Q: The target is 2-amino-4-hydroxy-6-hydroxymethyldihydropteridine pyrophosphokinase from Bacteroidales.

Target sequence: MAEVYVSLGTNLGDKDNNLRTAVRLMQERIGKVISLSSFYETVPWGFQSEHSFLNAAACIETRLSPEQLLLVTQQIERELGRTQKSSGNAYKDRLIDIDLLMYDNLQIHSDQLVLPHPLMTERRFVLEPLAEIAPETIHPVTGKTIRELLELL

Starting minibinder: SPLGYARFLLREMGKDLRRFGGEDRAGSGKPQKRGAAMAVRAIIAVVKSPEDREKLEALLRELEKPDLSPEEVFEIMEKIYEAGEEALARE

Co-folded model of the target and the binder:
């Protein structure tokens, strides 16, 4: 069994329901959800509240390999996004993002998958929820705890 | 592959663009700037067109200027995203 951390984000539709549905699907298809953070809301510059983001972090215990895990999370993203159509700006609207952050203490750099996630140390919307559920977990590249990484932002 | 990694980083930059410039303005834009620089360097490493490479290199120089405001970082990142998508579509 491996311990995996993921980041969840949504800015469209019923955001609370989107996150809860993604968590349910991950528990059904990936493994036992050990912990789930609170849902954190942020509002981008110049946007109305309907464009705010809701973000969370989760810890999942899984038997899937990192590559299998990536495929399943991408399938979930596609399933949840099937009902969404963007405004025509490809980078601005997605129903759900599921990002793999860490898989135990492995360091992976392949064509499709980089773990730990190369940008997680720069993202408050990742580190804040993650620090709620895993403040003492060691980031294997920096050697710092998640709490320390958040404090450095 | 280098091409797959470049595409991955461009996609990640798009996620930052969706969130950048919100009420989280207390940030200096430095984390987003570092992520964008990583993405554009990865793209430059794989593009074959001299025109695409020159355009992306110019944008990287703009991004790495000192004392950019968060708004300026955002604007440069949008240009990088657009140029990167066009360049990688040719690969």
């Amino acid at each position: 069994m491996a311990e995996v951390y993921v980041s969840l984000g949504t800015n469209l539709g019923d955001k609370d329901n989107n996150l809860r549905t993604a968590v349910r699907l991950m528990q059904e298809r990936i493994g036992k959800v050990i912990s789930l953070s609170s849902f954190y809301e942020t509002v981008p510059w110049g946007f109305q509240s309907e464009h705010s983001f809701l973000n969370a972090a989760a810890c999942i215990e899984t038997r899937l390999s990192p590559e299998q895990l990536l495929l399943v999370t991408q399938q979930i993203e596609r399933e949840l996004g099937r009902t969404q159509k963007s405004s025509g700006n490809a980078y601005k609207d997605r129903l759900i993002d599921i990002d793999l952050l860490m898989y135990d203490n492995l360091q992976i750099h392949s064509d499709q998958l980089v773990l730990p996630h190369p940008l997680m140390t720069e993202r408050r919307f990742v580190l804040e929820p993650l620090a709620e559920i895993a403040p003492e977990t060691i980031h294997p590249v920096t050697g710092k705890t998640i709490r320390e990484l958040l404090e450095l932002l | 592959s280098p091409l797959g990694y470049a595409r991955f980083l461009l996609r990640e930059m798009g996620k930052d663009l969706r969130r950048f410039g919100g009420e989280d303005r207390a940030g200096s834009g430095k984390p987003q700037k570092r992520g964008a620089a990583m993405a554009v360097r990865a793209i430059i490493a794989v593009v074959k067109s001299p025109e695409d490479r020159e355009k992306l290199e110019a944008l990287l120089r703009e991004l790495e200027k000192p004392d950019l405001s968060p708004e300026e970082v955002f604007e440069i990142m949008e240009k990088i995203y657009e140029a990167g998508e066009e360049a990688l579509a040719r690969e």

A: Every structure and outcome here is predicted, and none is measured.

Q: The first trial is E71D, in the binder's fifth helix, where Glu71 has no lasting target contact. True or false: it strengthens predicted binding.

A: False; predicted binding is essentially unchanged, and the starting design stays. Asp71 only grazes the target's Trp45, so shortening this acidic side chain probably matters little.

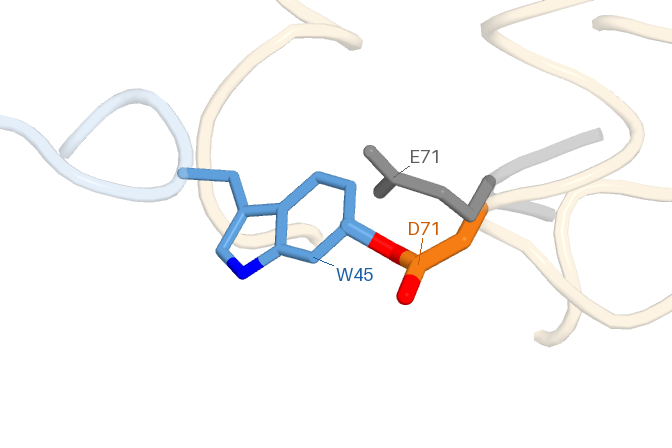
E71D beside target Trp45, with the old side chain gray, the new one orange and the target's residues blue. Throughout, dashed lines are the polar contacts of just the one model drawn; the description keeps to bonds found in a majority of the models.

Q: Binder Phe8, in the first helix, rests against the target's His117 and Pro118. Label F8M as a predicted gain, loss or neutral.

A: Loss. Met8 keeps Pro118 and reaches target Val114 but gives up His117. Binder Arg11 gains a salt bridge to target Glu77, while nearing the target's similarly charged Arg94. A flat ring seems to suit this patch better than a flexible chain.

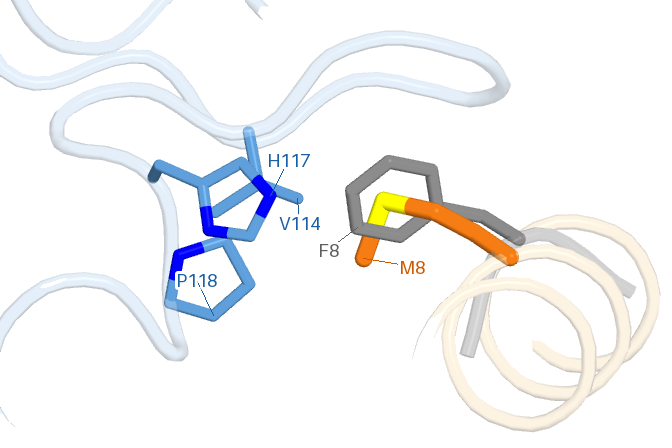
F8M with target Val114, His117 and Pro118.

Q: In the same helix, Lys15 touches target Asp97 and forms a salt bridge with Asp99. Would dropping K15W from the panel mean missing a better binder?

A: No, drop it; predicted binding declines sharply. The variant cannot be placed reliably, so its contacts are unknown. Plausibly, the two aspartates favor a slender positive side chain over a bulky neutral ring.

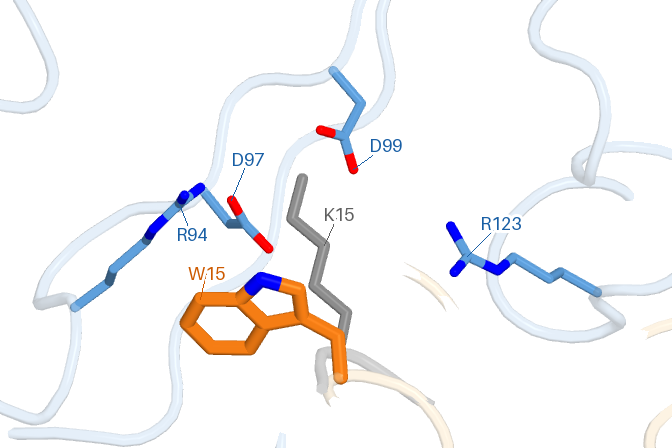
K15W with target Arg94, Asp97, Asp99 and Arg123.

Q: Neighboring Gly14 makes no consistent target contact. Tell me whether G14A leaves predicted binding better or worse than the best design so far.

A: Neither; it looks about equal. Ala14 does not engage the target either, and glycine stays.

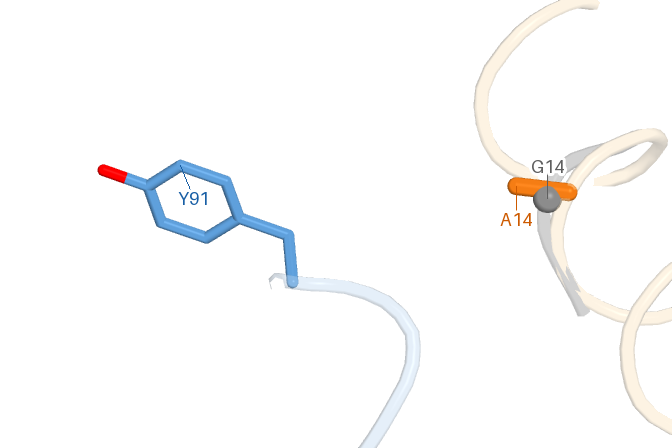
G14A with target Tyr91.

Q: Binder Arg34, in the third helix, pairs with target Glu122, while Glu71 and Phe74 in the fifth have no stable partners on the target. Is the interaction likely to be reinforced by R34L/E71K/F74L?

A: No, it is predicted to be undermined. None of the new residues holds a target contact, and the binder shifts. Its Glu12 loses packing with target Leu119 and a backbone hydrogen bond to Arg123, and its Arg25 leaves Trp45, although its Phe8 gains Val114. Losing the Glu122 salt bridge may contribute, but the three effects cannot be separated.

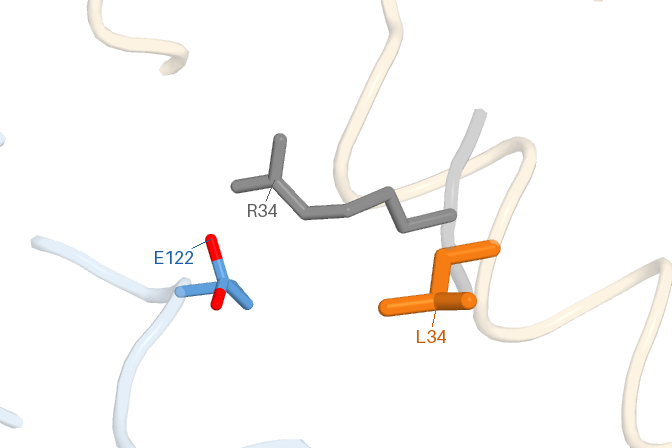
R34L with target Glu122.

Q: Arg19, in the binder's first helix, lies against target Phe53 and Phe125. True or false: R19H strengthens binding.

A: True, predicted binding improves, making this the best design so far. His19 keeps both phenylalanines and adds a hydrogen bond to target Asn55. Target Trp45 loses binder Arg25 but gains packing from binder Phe20 and Glu71, plus a backbone-to-backbone hydrogen bond with Phe20. A compact ring may fit this aromatic site better and let the following loop settle.

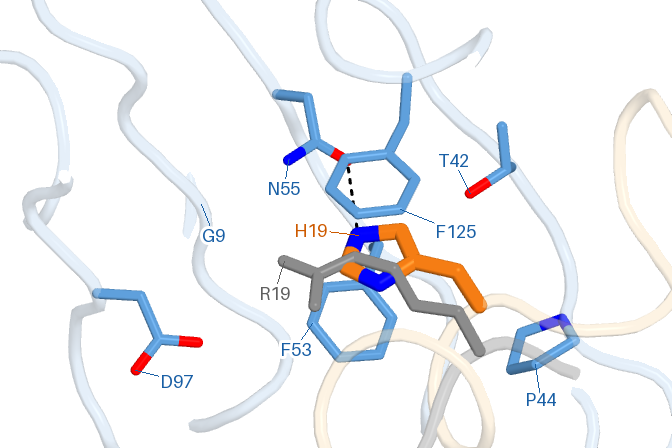
R19H with target residues including Phe53, Asn55 and Phe125.

Q: In that binder loop, Gly21 brushes target Val43 and Trp45. Is G21S a predicted gain, loss or neutral?

A: Gain, and it is carried forward with R19H. Ser21 lightly touches the target from Thr42 through Trp45. Binder Arg25 returns to Trp45 as binder Pro70 leaves it. Such faint contacts explain little, though serine may usefully restrict the loop's flexibility.

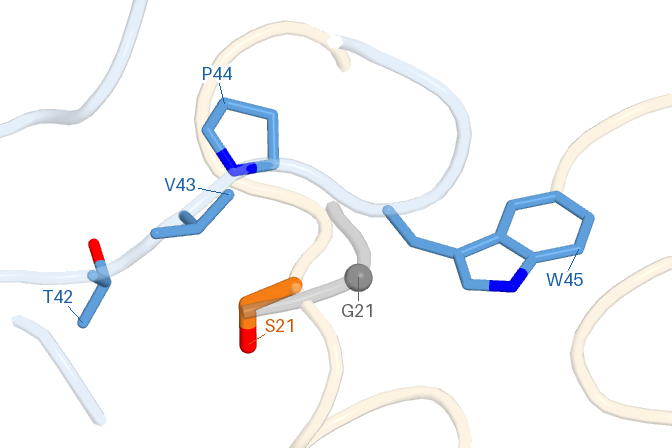
G21S with target Thr42, Val43, Pro44 and Trp45.

Q: Binder Ser28 sits in a loop without a regular target contact. Would skipping S28E mean missing a better binder?

A: No, skip it; predicted binding declines. Glu28 also stays clear of the target, so the contacts do not explain the loss.

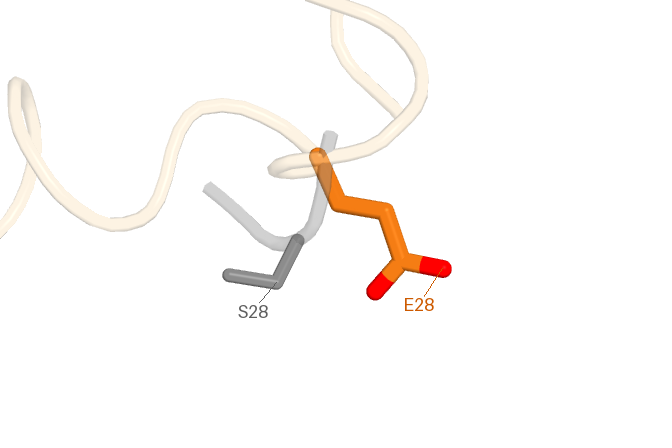
S28E, with no target residue near enough to draw.

Q: Gly22, in the binder's second helix, grazes target Val43 and Trp45. Pro31, in the third, nestles against target Glu122 and Leu153, and Glu51, in the fourth, is outside the interface. Does G22L/P31A/E51A bind better or worse than the best design so far?

A: Far worse, by prediction. Leu22 rests on Trp45, Ala31 keeps Glu122 but loses Leu153, and Ala51 finds no partner. This trial alone cannot say which substitution is responsible.

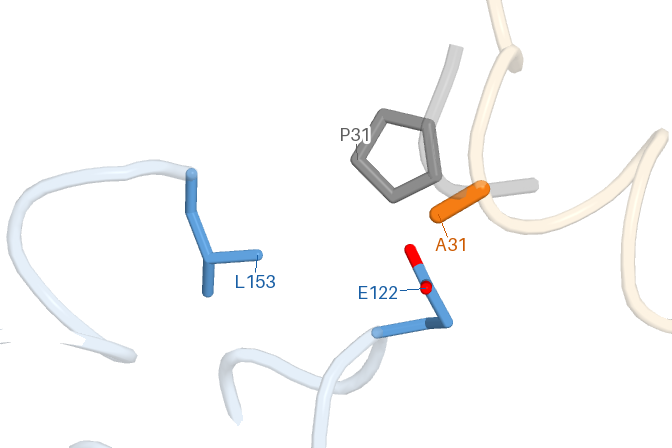
P31A, from the triple substitution, with target Glu122 and Leu153.

Q: Is the interaction likely to be reinforced by P31A alone, replacing that proline beside target Glu122 and Leu153?

A: No, it is predicted to be badly undermined. Ala31 again retains only Glu122, and this substitution could account for the preceding loss. Proline's ring probably supplies both packing and a useful backbone constraint.

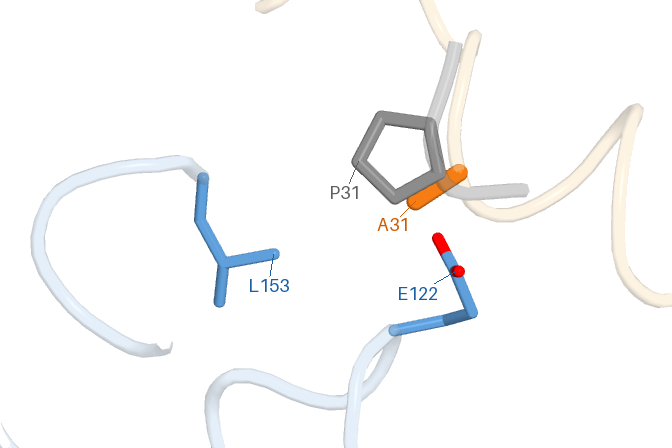
P31A with target Glu122 and Leu153.

Q: Met38, in the binder's third helix, contacts target Leu119. True or false: M38I strengthens binding.

A: False; modelled binding hardly changes, so methionine stays. Ile38 still meets Leu119, and binder Leu9 joins it. Either hydrophobic side chain appears adequate.

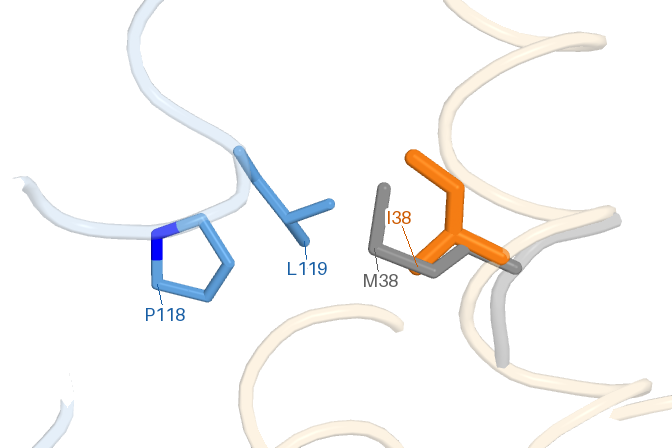
M38I with target Pro118 and Leu119.

Q: Binder Ser21 skims the target from Thr42 through Trp45. Label S21R as a predicted gain, loss or neutral.

A: A large loss. Arg21 lies against Trp45, and binder Glu23 gains a hydrogen bond to the backbone of target Phe125. However, binder Phe20 loses its backbone bond to Trp45, and binder Pro31 loses Leu153. Serine apparently fits where the much longer arginine displaces its neighbors.

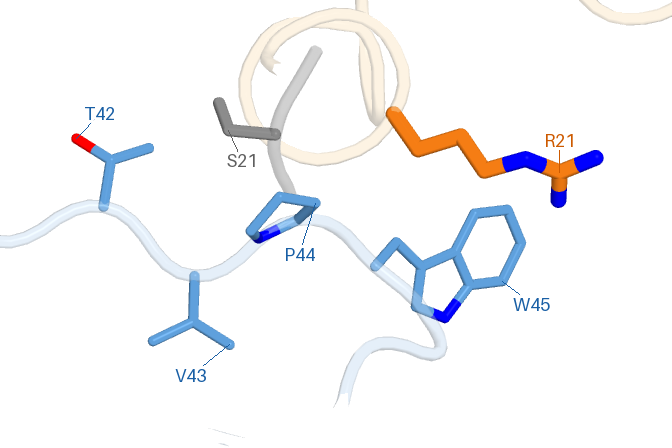
S21R with target Thr42, Val43, Pro44 and Trp45.

Q: Binder Phe20, in the loop, and Glu71 and Phe74, in the fifth helix, now all touch target Trp45. Would dropping F20W/E71R/F74M mean missing a better binder?

A: No, drop it; predicted binding falls steeply. All three replacements still touch Trp45 and the backbone bond survives, while binder Arg34 loses packing against target Glu122. These contacts hardly explain so large a decline, and no single substitution can be blamed.

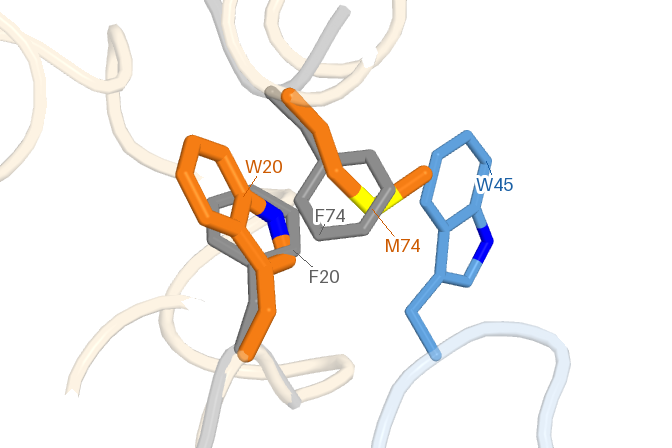
F20W/F74M with target Trp45.

Q: Returning to binder Pro31, against target Glu122 and Leu153, tell me whether P31E leaves predicted binding better or worse.

A: Far worse, although Glu31 keeps both contacts. Repulsion from Glu122 may contribute, but alanine also fares badly, suggesting that proline's shape and rigidity are what matter.

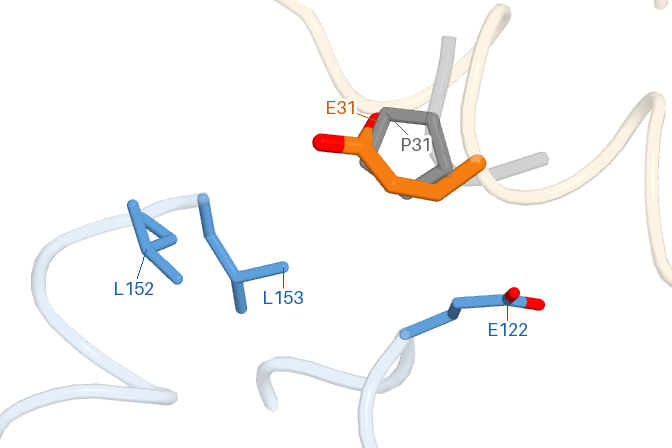
P31E with target Glu122, Leu152 and Leu153.

Q: Tyr81, in the binder's fifth helix, leans on target Tyr91. Is Y81L likely to reinforce the interaction?

A: No, it is expected to weaken it. Leu81 makes no lasting contact, and binder Leu17 loses Tyr91 too. The longer aromatic side chain may hold this small cluster together.

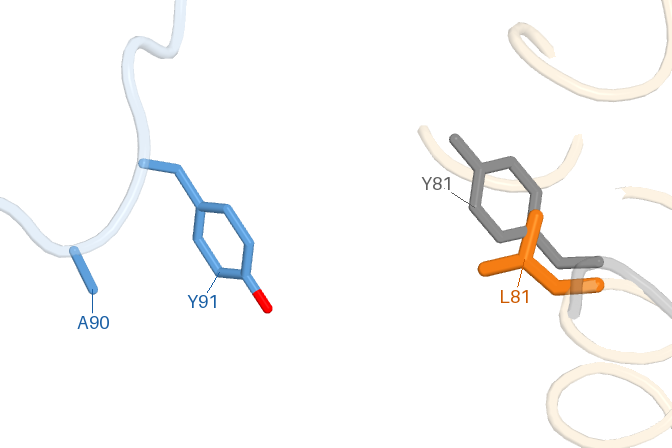
Y81L with target Ala90 and Tyr91.

Q: Arg25, in the binder's second helix, rests on target Trp45. True or false: R25V strengthens binding.

A: False; computed binding is about the same, and arginine stays. Val25 still meets Trp45, suggesting that this contact needs no charge. Binder Leu17, Arg18 and Tyr81 all lose target Tyr91 without evident cost, so losing Tyr91 may not fully explain the Y81L result.

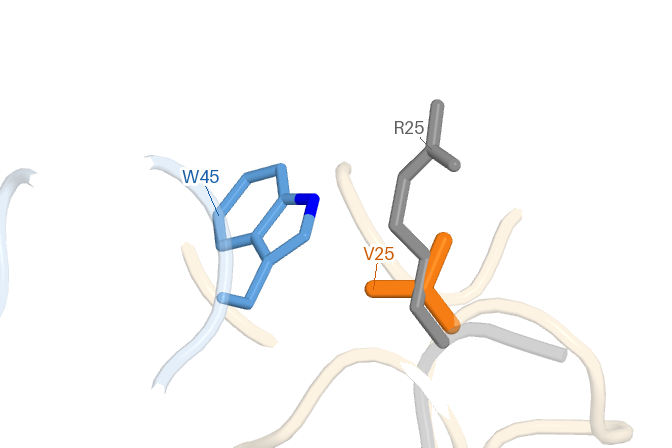
R25V with target Trp45.

Q: Binder Gly22 brushes target Val43 and Trp45, Gly35 in the third helix grazes target Leu119, and binder Glu51 has no target partner. Is G22L/G35A/E51A a predicted gain, loss or neutral?

A: Gain, and all three enter the best design so far. Leu22 packs against Val43 and Trp45 and forms a backbone-to-backbone hydrogen bond with Val43. Ala35 meets target Glu122, while Ala51 remains uninvolved. Replacing glycines may add packing and steady the helices, though no substitution is isolated. G22L/E51A also appears in the earlier losing combination, further implicating P31A there.

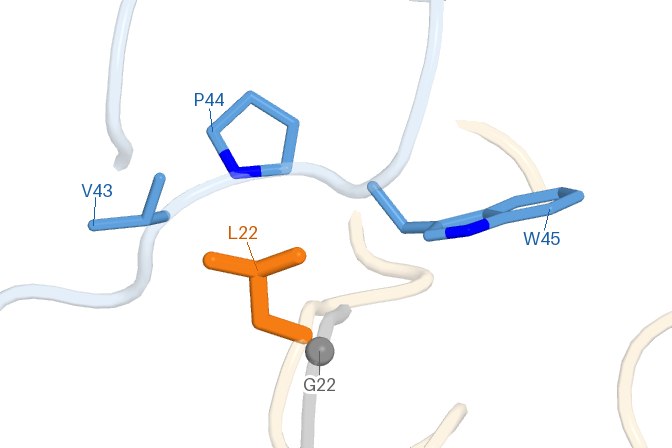
G22L with target Val43, Pro44 and Trp45.

Q: Gly14, in the binder's first helix, now just reaches target Tyr91. Would leaving out G14L mean missing a better binder?

A: No, it is predicted to bind about the same, so glycine stays. Leu14 finds no stable contact, and binder Arg18 loses its salt bridge with target Asp97. As with alanine, the extra bulk seems to offer nothing.

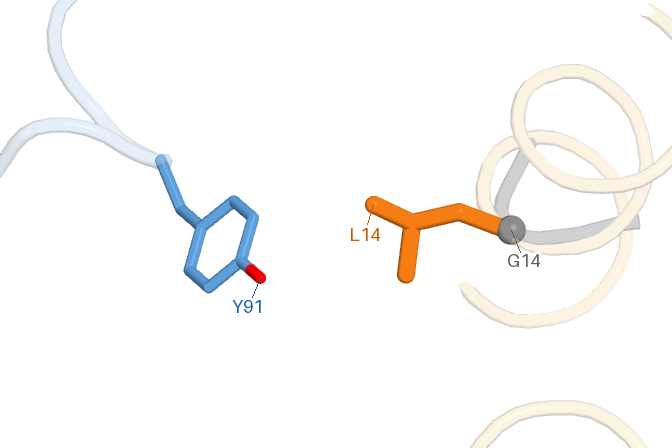
G14L with target Tyr91.

Q: Which design is best overall?

A: The one carrying R19H/G21S/G22L/G35A/E51A, which has a confidently modelled interface and is predicted to bind far better than the start.

Final sequence: SPLGYARFLLREMGKDLRHFSLEDRAGSGKPQKRAAAMAVRAIIAVVKSPADREKLEALLRELEKPDLSPEEVFEIMEKIYEAGEEALARE

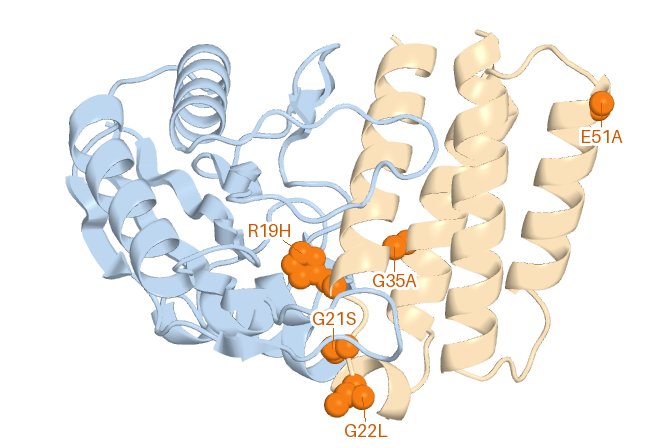
The final complex, with the target pale blue, the binder pale orange and side chains that differ from the start as orange spheres.

Q: What does this target want from a binder?

A: Along the binder's first helix, the predictions favor aromatic Phe8 against target His117 and Pro118, positive Lys15 beside Asp99, and compact His19 against Phe53 and Phe125. The hydrogen bond from His19 to target Asn55 is absent from the final model. Binder Glu12 and Asp16 pair with target Arg123, binder Glu23 with Arg124, and binder Arg34 with Glu122, though none is tested alone.

Around target Val43 and Trp45, the favored arrangement combines packing and backbone hydrogen bonds from binder Phe20 and Leu22, with a small serine between them. Elsewhere on the binder, the predictions favor rigid Pro31 and aromatic Tyr81, with Ala35 as part of a combination and either methionine or isoleucine at position 38.

They argue against replacing Pro31, trading the rings at 8 or 81 for aliphatic chains, putting tryptophan at 15, arginine at 21 or glutamate at 28, and both tested combinations that alter positions 71 and 74.